A tyrosine set in a proline-rich loop marks one end of the binding site on the target, a Dabb family protein from Streptomyces. The other end is a helix bearing alanines and arginines, and a 94-residue minibinder lies across both. All structures and outcomes here are computed, not measured, so each verdict reflects how a model judges a predicted interface.

Target sequence: MIQHIVLLKLRPPYSPDEPPLQELERDTNRLQDAIPAIKEMRFGRNVTQRADAHDYALVALFSDEDALASYLDHPAHREVSARWAAVSDRAVADLYEAQSPHEEE

Starting binder: SGKSKEERAAELKAEIQELLAELREELEKQPGASEEKEIAMAGVDFLIQYVKVHDAKATLAKFEYFVKFHGKVLAGSAKLVERIKELLEELAKQ

Folding the sequences together gives this model.
Amino acid sequence: MIQHIVLLKLRPPYSPDEPPLQELERDTNRLQDAIPAIKEMRFGRNVTQRADAHDYALVALFSDEDALASYLDHPAHREVSARWAAVSDRAVADLYEAQSPHEEE
Amino acid sequence: SGKSKEERAAELKAEIQELLAELREELEKQPGASEEKEIAMAGVDFLIQYVKVHDAKATLAKFEYFVKFHGKVLAGSAKLVERIKELLEELAKQ
Repeated sequence: MIQHIVLLKLRPPYSPDEPPLQELERDTNRLQDAIPAIKEMRFGRNVTQRADAHDYALVALFSDEDALASYLDHPAHREVSARWAAVSDRAVADLYEAQSPHEEE
Repeated sequence: SGKSKEERAAELKAEIQELLAELREELEKQPGASEEKEIAMAGVDFLIQYVKVHDAKATLAKFEYFVKFHGKVLAGSAKLVERIKELLEELAKQ
């Protein structure tokens, strides 16, 4: 399993409460209904006031690298991703599932 | 006997939206595929939404940021970019 993690930081002229960004937030949440490769997804606004905090986080779970690649290449994801890239800086990390490490070696 | 301020503002918004649609088409027609091109096109789509629902000064600020951020991709559309800016500046005075 792969956990896909994205942090988004809005650039200076944009604000989360503007209607075009609220629409983008809704379309981002609807990705889990549109893309079969997504096993689980959570997307939301940051709730803390730390200096190094981003404005949004997305966490999604995929079966393997091929499922993640299918998601990244999916037209619905590409459309939403371009919109986020137009208004924000982003950081990405992909982790193997931390639930069950292999210990019987 | 001139146009009301409201009639002039509506004309400016419609013309700005039309020019932004032209800018989107010019970007789309650029040879080659690039992520920067797709991101700039999404930025134009945002600007069209902001013209409809946001105040003119805030929209002008976002347009100026957009032009600065996408400078290289917009180099071939400089006349259109200048015209959009002029209309947004006029709209901001209404």

The binder's second helix runs from the target's R78–V87 helix to its P20, while the third meets the target loop holding R11, P13 and that tyrosine, Y14. Each trial mutates the parent, meaning the best binder so far.

Trial 1, A42M/F46W/V53Y/K62M, greatly weakens predicted binding relative to the parent. The parent's A42 rests against target A82 and R83, its F46 fills a largely nonpolar patch that includes target L21, L24 and V87, and its V53 touches target P20. Enlarging all three may crowd the interface, and methionine cannot keep binder K62's salt bridge to target E18. The variant has no reliable placement, so its own contacts are unknown.

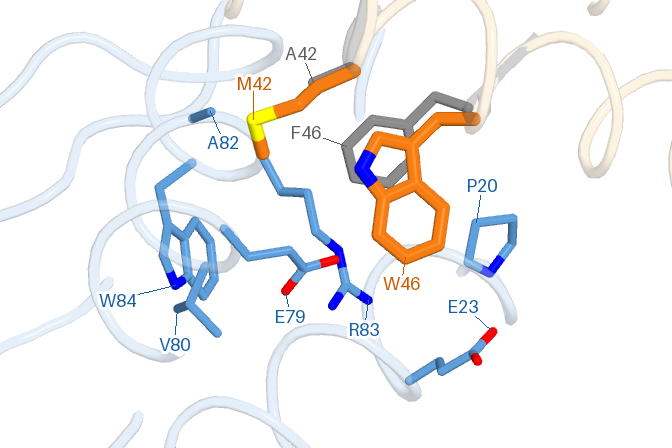
F46W and A42M, overlaid on the parent's pose near target P20, A82 and R83, with old side chains gray, new ones orange and target residues blue. The close-ups each come from a single predicted structure, whose polar contacts are dashed; some don't hold up in repeat predictions, and the text doesn't count them.

In trial 2, A42Y/F46L/Y50V/H54R is predicted to bind far worse than the parent. Binder Y50 lies against target Y14 and P20 and hydrogen bonds to target E18, which binder H54 also touches. No dependable complex emerges, but valine lacks both ring and hydroxyl, and tyrosine may be too bulky for position 42.

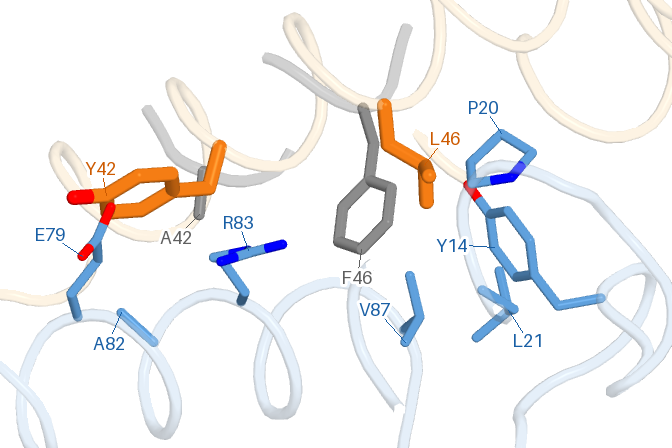
F46L and A42Y beside target L21, A82, R83 and V87.

Trial 3 makes D45V/A61E, by the model's reckoning about as good a binder as the parent. Position 45 has no consistent partner before or after. The new E61 reaches target P13, while binder E35 loses its salt bridge to target R90. These changes may offset each other or simply matter little, and the parent stays.

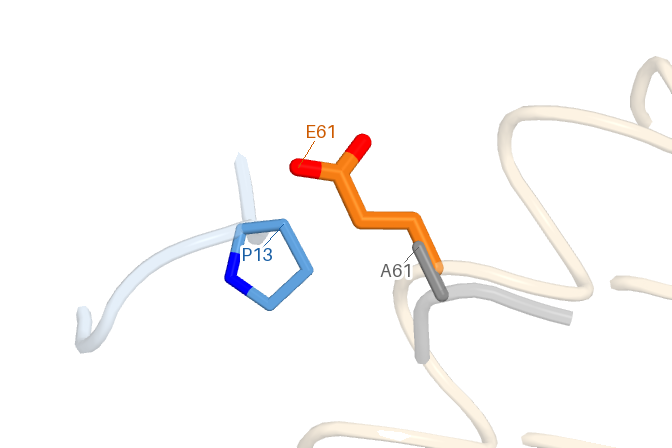
A61E next to target P13.

Trial 4, E38Y/I39M/H54K/Y65E, makes the binder much worse at holding the target, according to the prediction. In the parent, E38 pairs with target R78, I39 covers target A85 and A86, and Y65 leans on target R11 and P13. Losing a charge pair and an aromatic surface could loosen both ends of the interface, though the variant's position is too uncertain to tell.

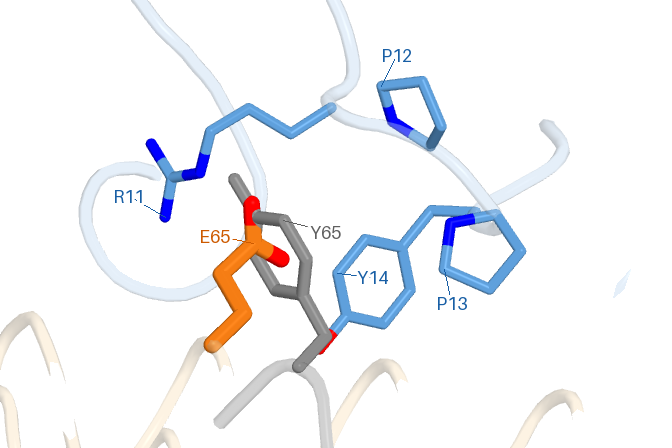
Y65E with target R11, P12, P13 and Y14.

With E38K/V44I/Y65R/F69T in trial 5, binding is expected to fall sharply. Binder V44 has no regular target contact, but Y65 and F69 both lie against target R11. The variant is not placed with confidence. Repulsion is a plausible cause, since K38 would face target R78 and R65 would face target R11.

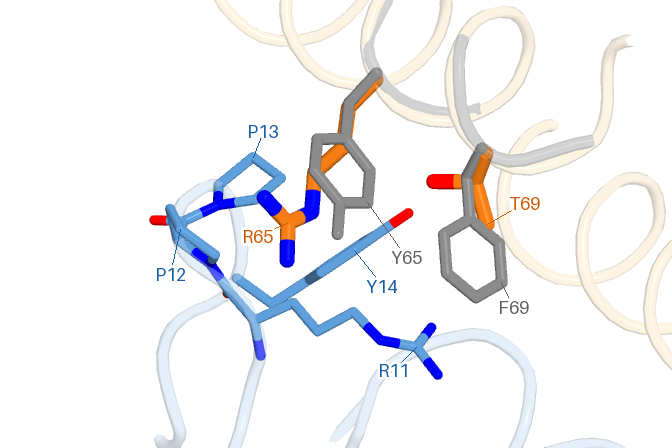
Y65R and F69T, superimposed on the parent's pose, near target R11 and P13.

In trial 6, the modelled grip of E38Q/V53S/Y65K/F69L loosens greatly. Glutamine removes the charge that pairs with target R78, serine offers target P20 less nonpolar surface, and both rings beside target R11 disappear. Aromatic rings suit arginine's flat, charged end, so their loss may matter, but there is no trustworthy pose to check.

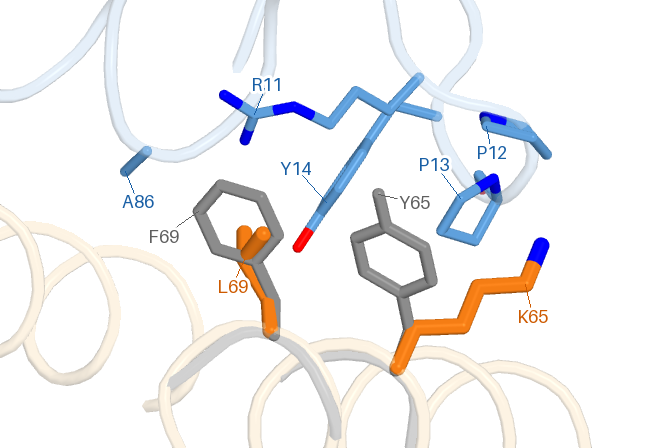
Y65K and F69L, laid onto the parent's pose, beside target R11, P13 and Y14.

Trial 7, A42G/F46V/Q49A/E82K, improves predicted binding over the parent. G42 only grazes target A82, R83 and A86. V46 keeps just target R83 and V87 from the broad patch that phenylalanine covered, and A49 still touches target P20. Binder position 82, on the fourth helix, remains without a stable contact.

Elsewhere, binder Y65 gains a hydrogen bond to target R11, and binder D45 settles against target R83, although close to the like charge of target E79. Binder E35 loses its salt bridge to target R90. Smaller side chains may let the second helix seat more comfortably, but no single mutation can take the credit. All four are carried forward in the new parent.

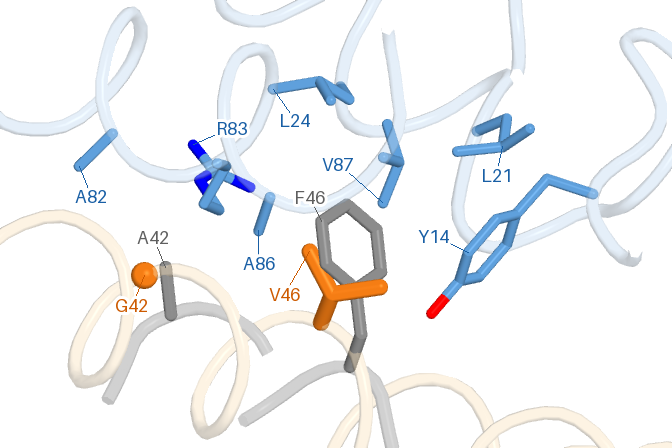
F46V and A42G among target L21, A82, R83, A86 and V87.

Next to this parent, trial 8's E28A/A49E/V53T/F69E is computed to bind far worse. Binder E28 has no lasting target contact, whereas A49 touches target P20, V53 touches target P19 and P20, and F69 meets target R11. The new arrangement is unresolved. Glutamate might seem a good partner for arginine, but charges at 49 and 69 may be poor substitutes for nonpolar packing.

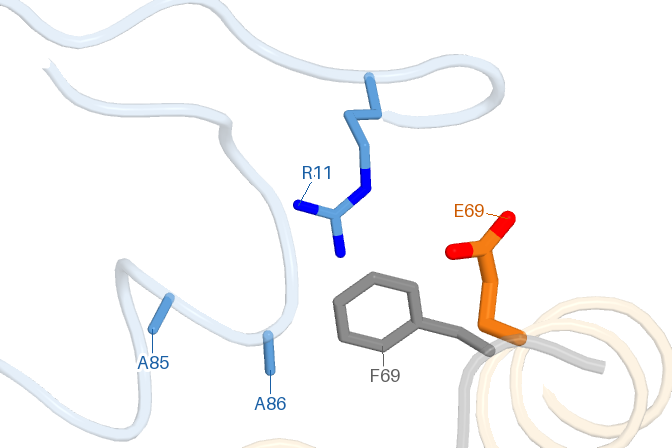
F69E with target R11, A85 and A86.

Trial 9, V46A/A49G/Y50F/K62G, is by the model's estimate a much weaker binder, with no settled pose. Phenylalanine cannot make Y50's hydrogen bond to target E18, nor glycine K62's salt bridge to the same residue. Trimming 46 and 49 further also removes surface facing target V87 and P20, and the added glycines may destabilize the binder's helices.

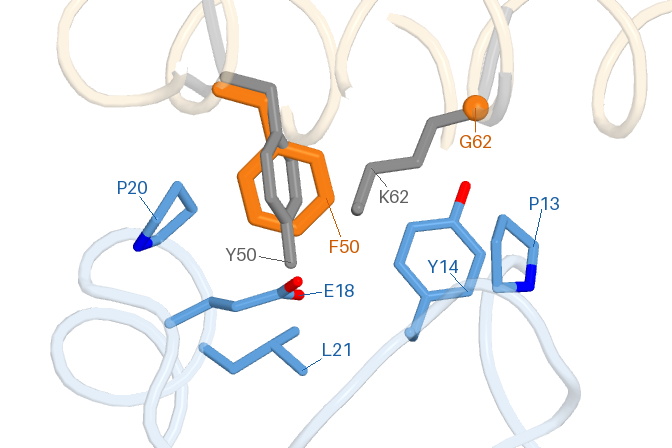
Y50F and K62G, overlaid on the parent's pose, around target Y14, E18 and P20.

In trial 10, G42H/K62I is predicted to leave the binder far less able to hold the target. Histidine puts a ring where glycine skims the target helix. Isoleucine might mimic lysine's packing against target P13 and Y14, but cannot pair with target E18. Without a credible pose, either mutation could be responsible.

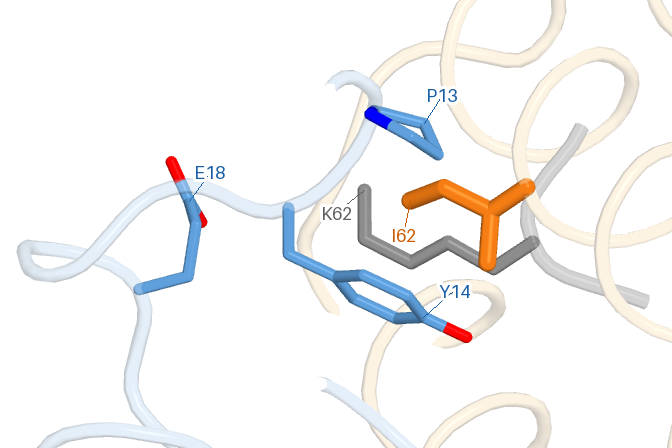
K62I beside target P13, Y14 and E18.

With Y50M/Y65V in trial 11, expected binding drops steeply. M50 still touches target Y14 and P20 but loses target E18, hydrogen bond included. V65 keeps only target P13, giving up target Y14 and the hydrogen bond to target R11. Nonpolar contact alone apparently cannot replace this pair of tyrosines, although their separate shares are unknown.

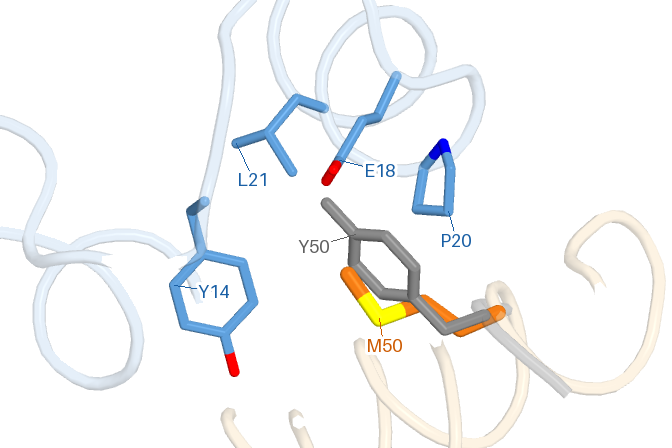
Y50M with target Y14, E18, P20 and L21.

In trial 12, the predicted grip of E38K/I39K/Y65R/K82E slackens severely. Binder position 82, which has no steady partner, reverts to its starting residue. The other mutations bring positive charge toward target R78, the target's A85 and A86, and target R11. No reliable complex results, plausibly because this arginine-rich surface repels them.

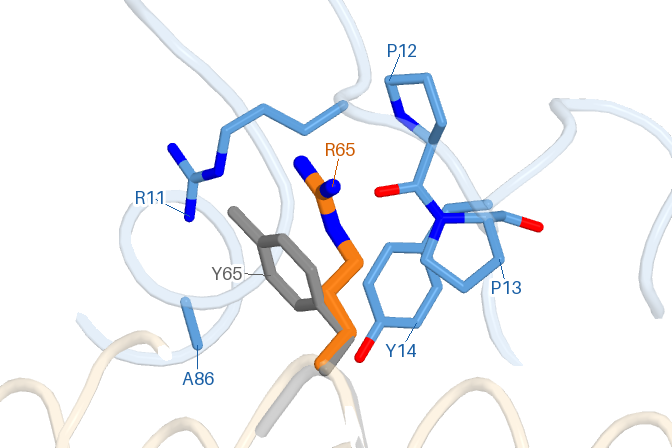
Y65R, superimposed on the parent's pose, near target R11, P13 and Y14.

Trial 13, I39E/A78S, greatly weakens computed binding. E39 touches target A85 but no longer A86, and binder Y65 loses its hydrogen bond to target R11. Binder position 78 has no regular contact in either form, so suspicion falls on position 39, where two target methyl groups probably suit isoleucine better than a carboxylate.

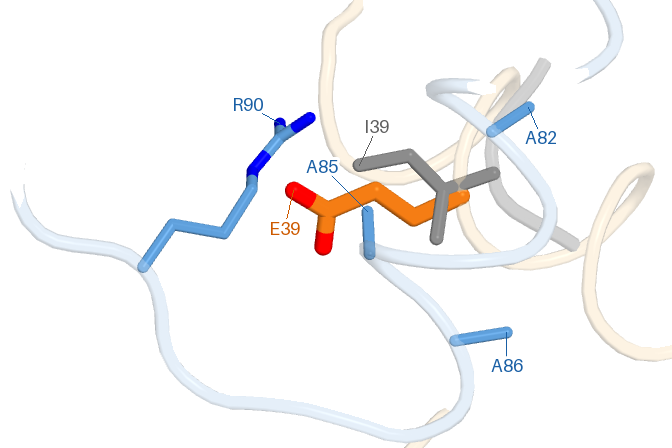
I39E facing target A82, A85, A86 and R90.

Trial 14's G42A/A49R/A61E/Y65Q is predicted to bind far worse than the parent. Binder G42 and A61 only brush the target, so more may be at stake in placing a long, charged arginine against target P20 and removing the ring that spans target R11, P13 and Y14. The variant's contacts cannot be assigned with confidence.

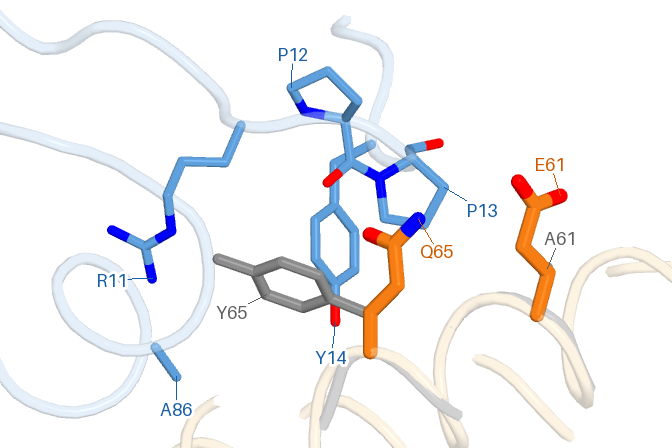
Y65Q and A61E, laid onto the parent's pose, by target R11, P13 and Y14.

Trial 15 makes E38F/I39V/G42D/A61N, which the model judges a much weaker binder. Phenylalanine cannot form the salt bridge to target R78, valine has less reach toward target A85 and A86, and aspartate may fit poorly in the tight space at 42. With no convincing pose, these remain inferences, and the effect of asparagine near target P13 is unclear.

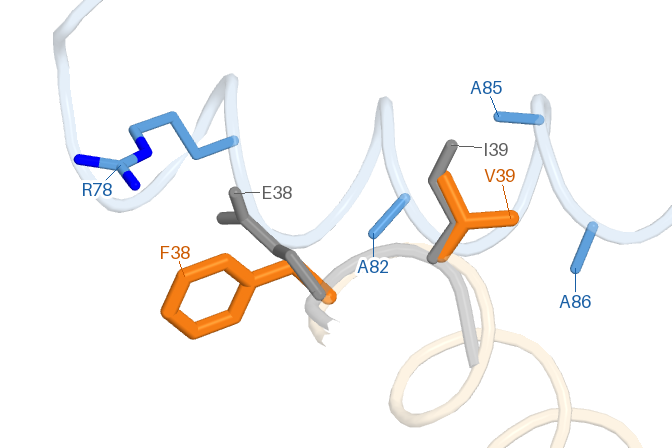
I39V and E38F, overlaid on the parent's pose, with target R78, A85 and A86.

Trial 16, G42A/V46F/A61E/Y65T, makes the binder worse at holding the target, according to the prediction. A42 and F46 recover their starting contacts, and E61 meets target P13. Meanwhile T65 keeps only target P13, losing R11 and Y14, and binder D45 leaves target R83 and E79. Broader packing at 46 does not appear to make up for the other changes.

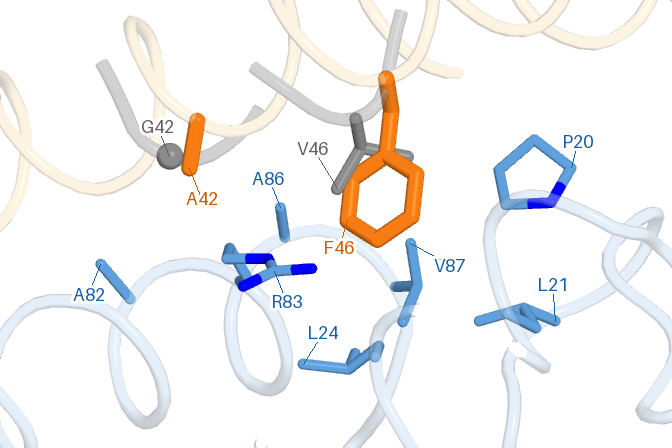
V46F and G42A among target L21, L24, A82, R83 and V87.

With V53T/A61E in trial 17, binding is expected to increase over the parent. T53 keeps target P20 but releases P19, E61 rests against target P13 where alanine hardly reached, and binder Y50 gains contact with target L21. Glutamate's longer side chain may fill out the edge of the interface. Yet A61E brought no net gain alongside D45V, so the benefit may depend on T53 or on the remodelled second helix. Both mutations are kept.

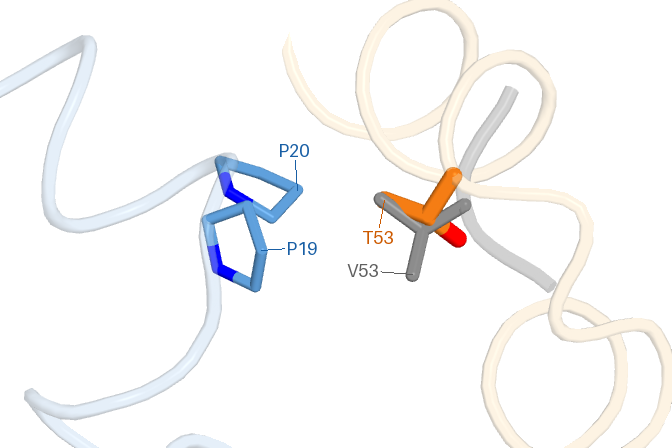
V53T beside target P19 and P20.

The best design overall is this variant, carrying A42G/F46V/Q49A/V53T/A61E/E82K, and it is predicted to bind far better than the start.

Final binder: SGKSKEERAAELKAEIQELLAELREELEKQPGASEEKEIAMGGVDVLIAYVKTHDAKATLEKFEYFVKFHGKVLAGSAKLVKRIKELLEELAKQ

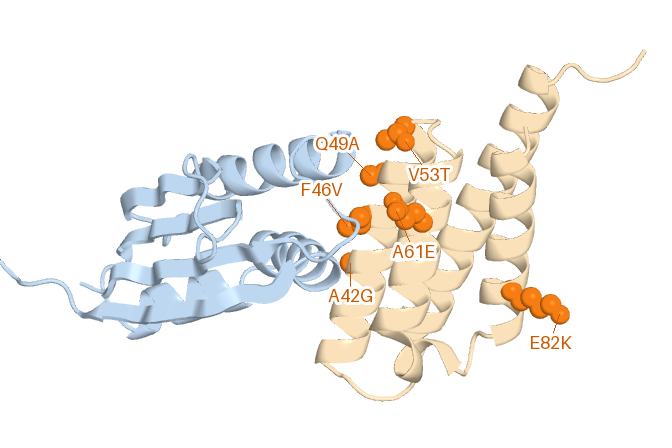
The final complex, with the target pale blue, the binder pale orange and side chains that differ from the start as orange spheres.

Because no mutation is tested alone, the target's preferences must be inferred from combinations. Around its loop, the predictions favor side chains that both pack and make polar bonds: binder Y50 and K62 against target Y14 and E18, and binder Y65 against target R11 and P13. Binder F69 adds a ring beside target R11, and binder E61 rests on target P13.

Along the binder's second helix, they favor an acidic E38 opposite target R78, a hydrophobic I39 over target A85 and A86, and compact residues through the middle: G42 and V46 facing the target helix, A49 and T53 facing target P20. They disfavor combinations that add bulk at 42, put charge at 39 or 49, bring positive residues toward the target's arginines, strip the rings from 50, 65 or 69, or take away the binder's polar bonds to target E18.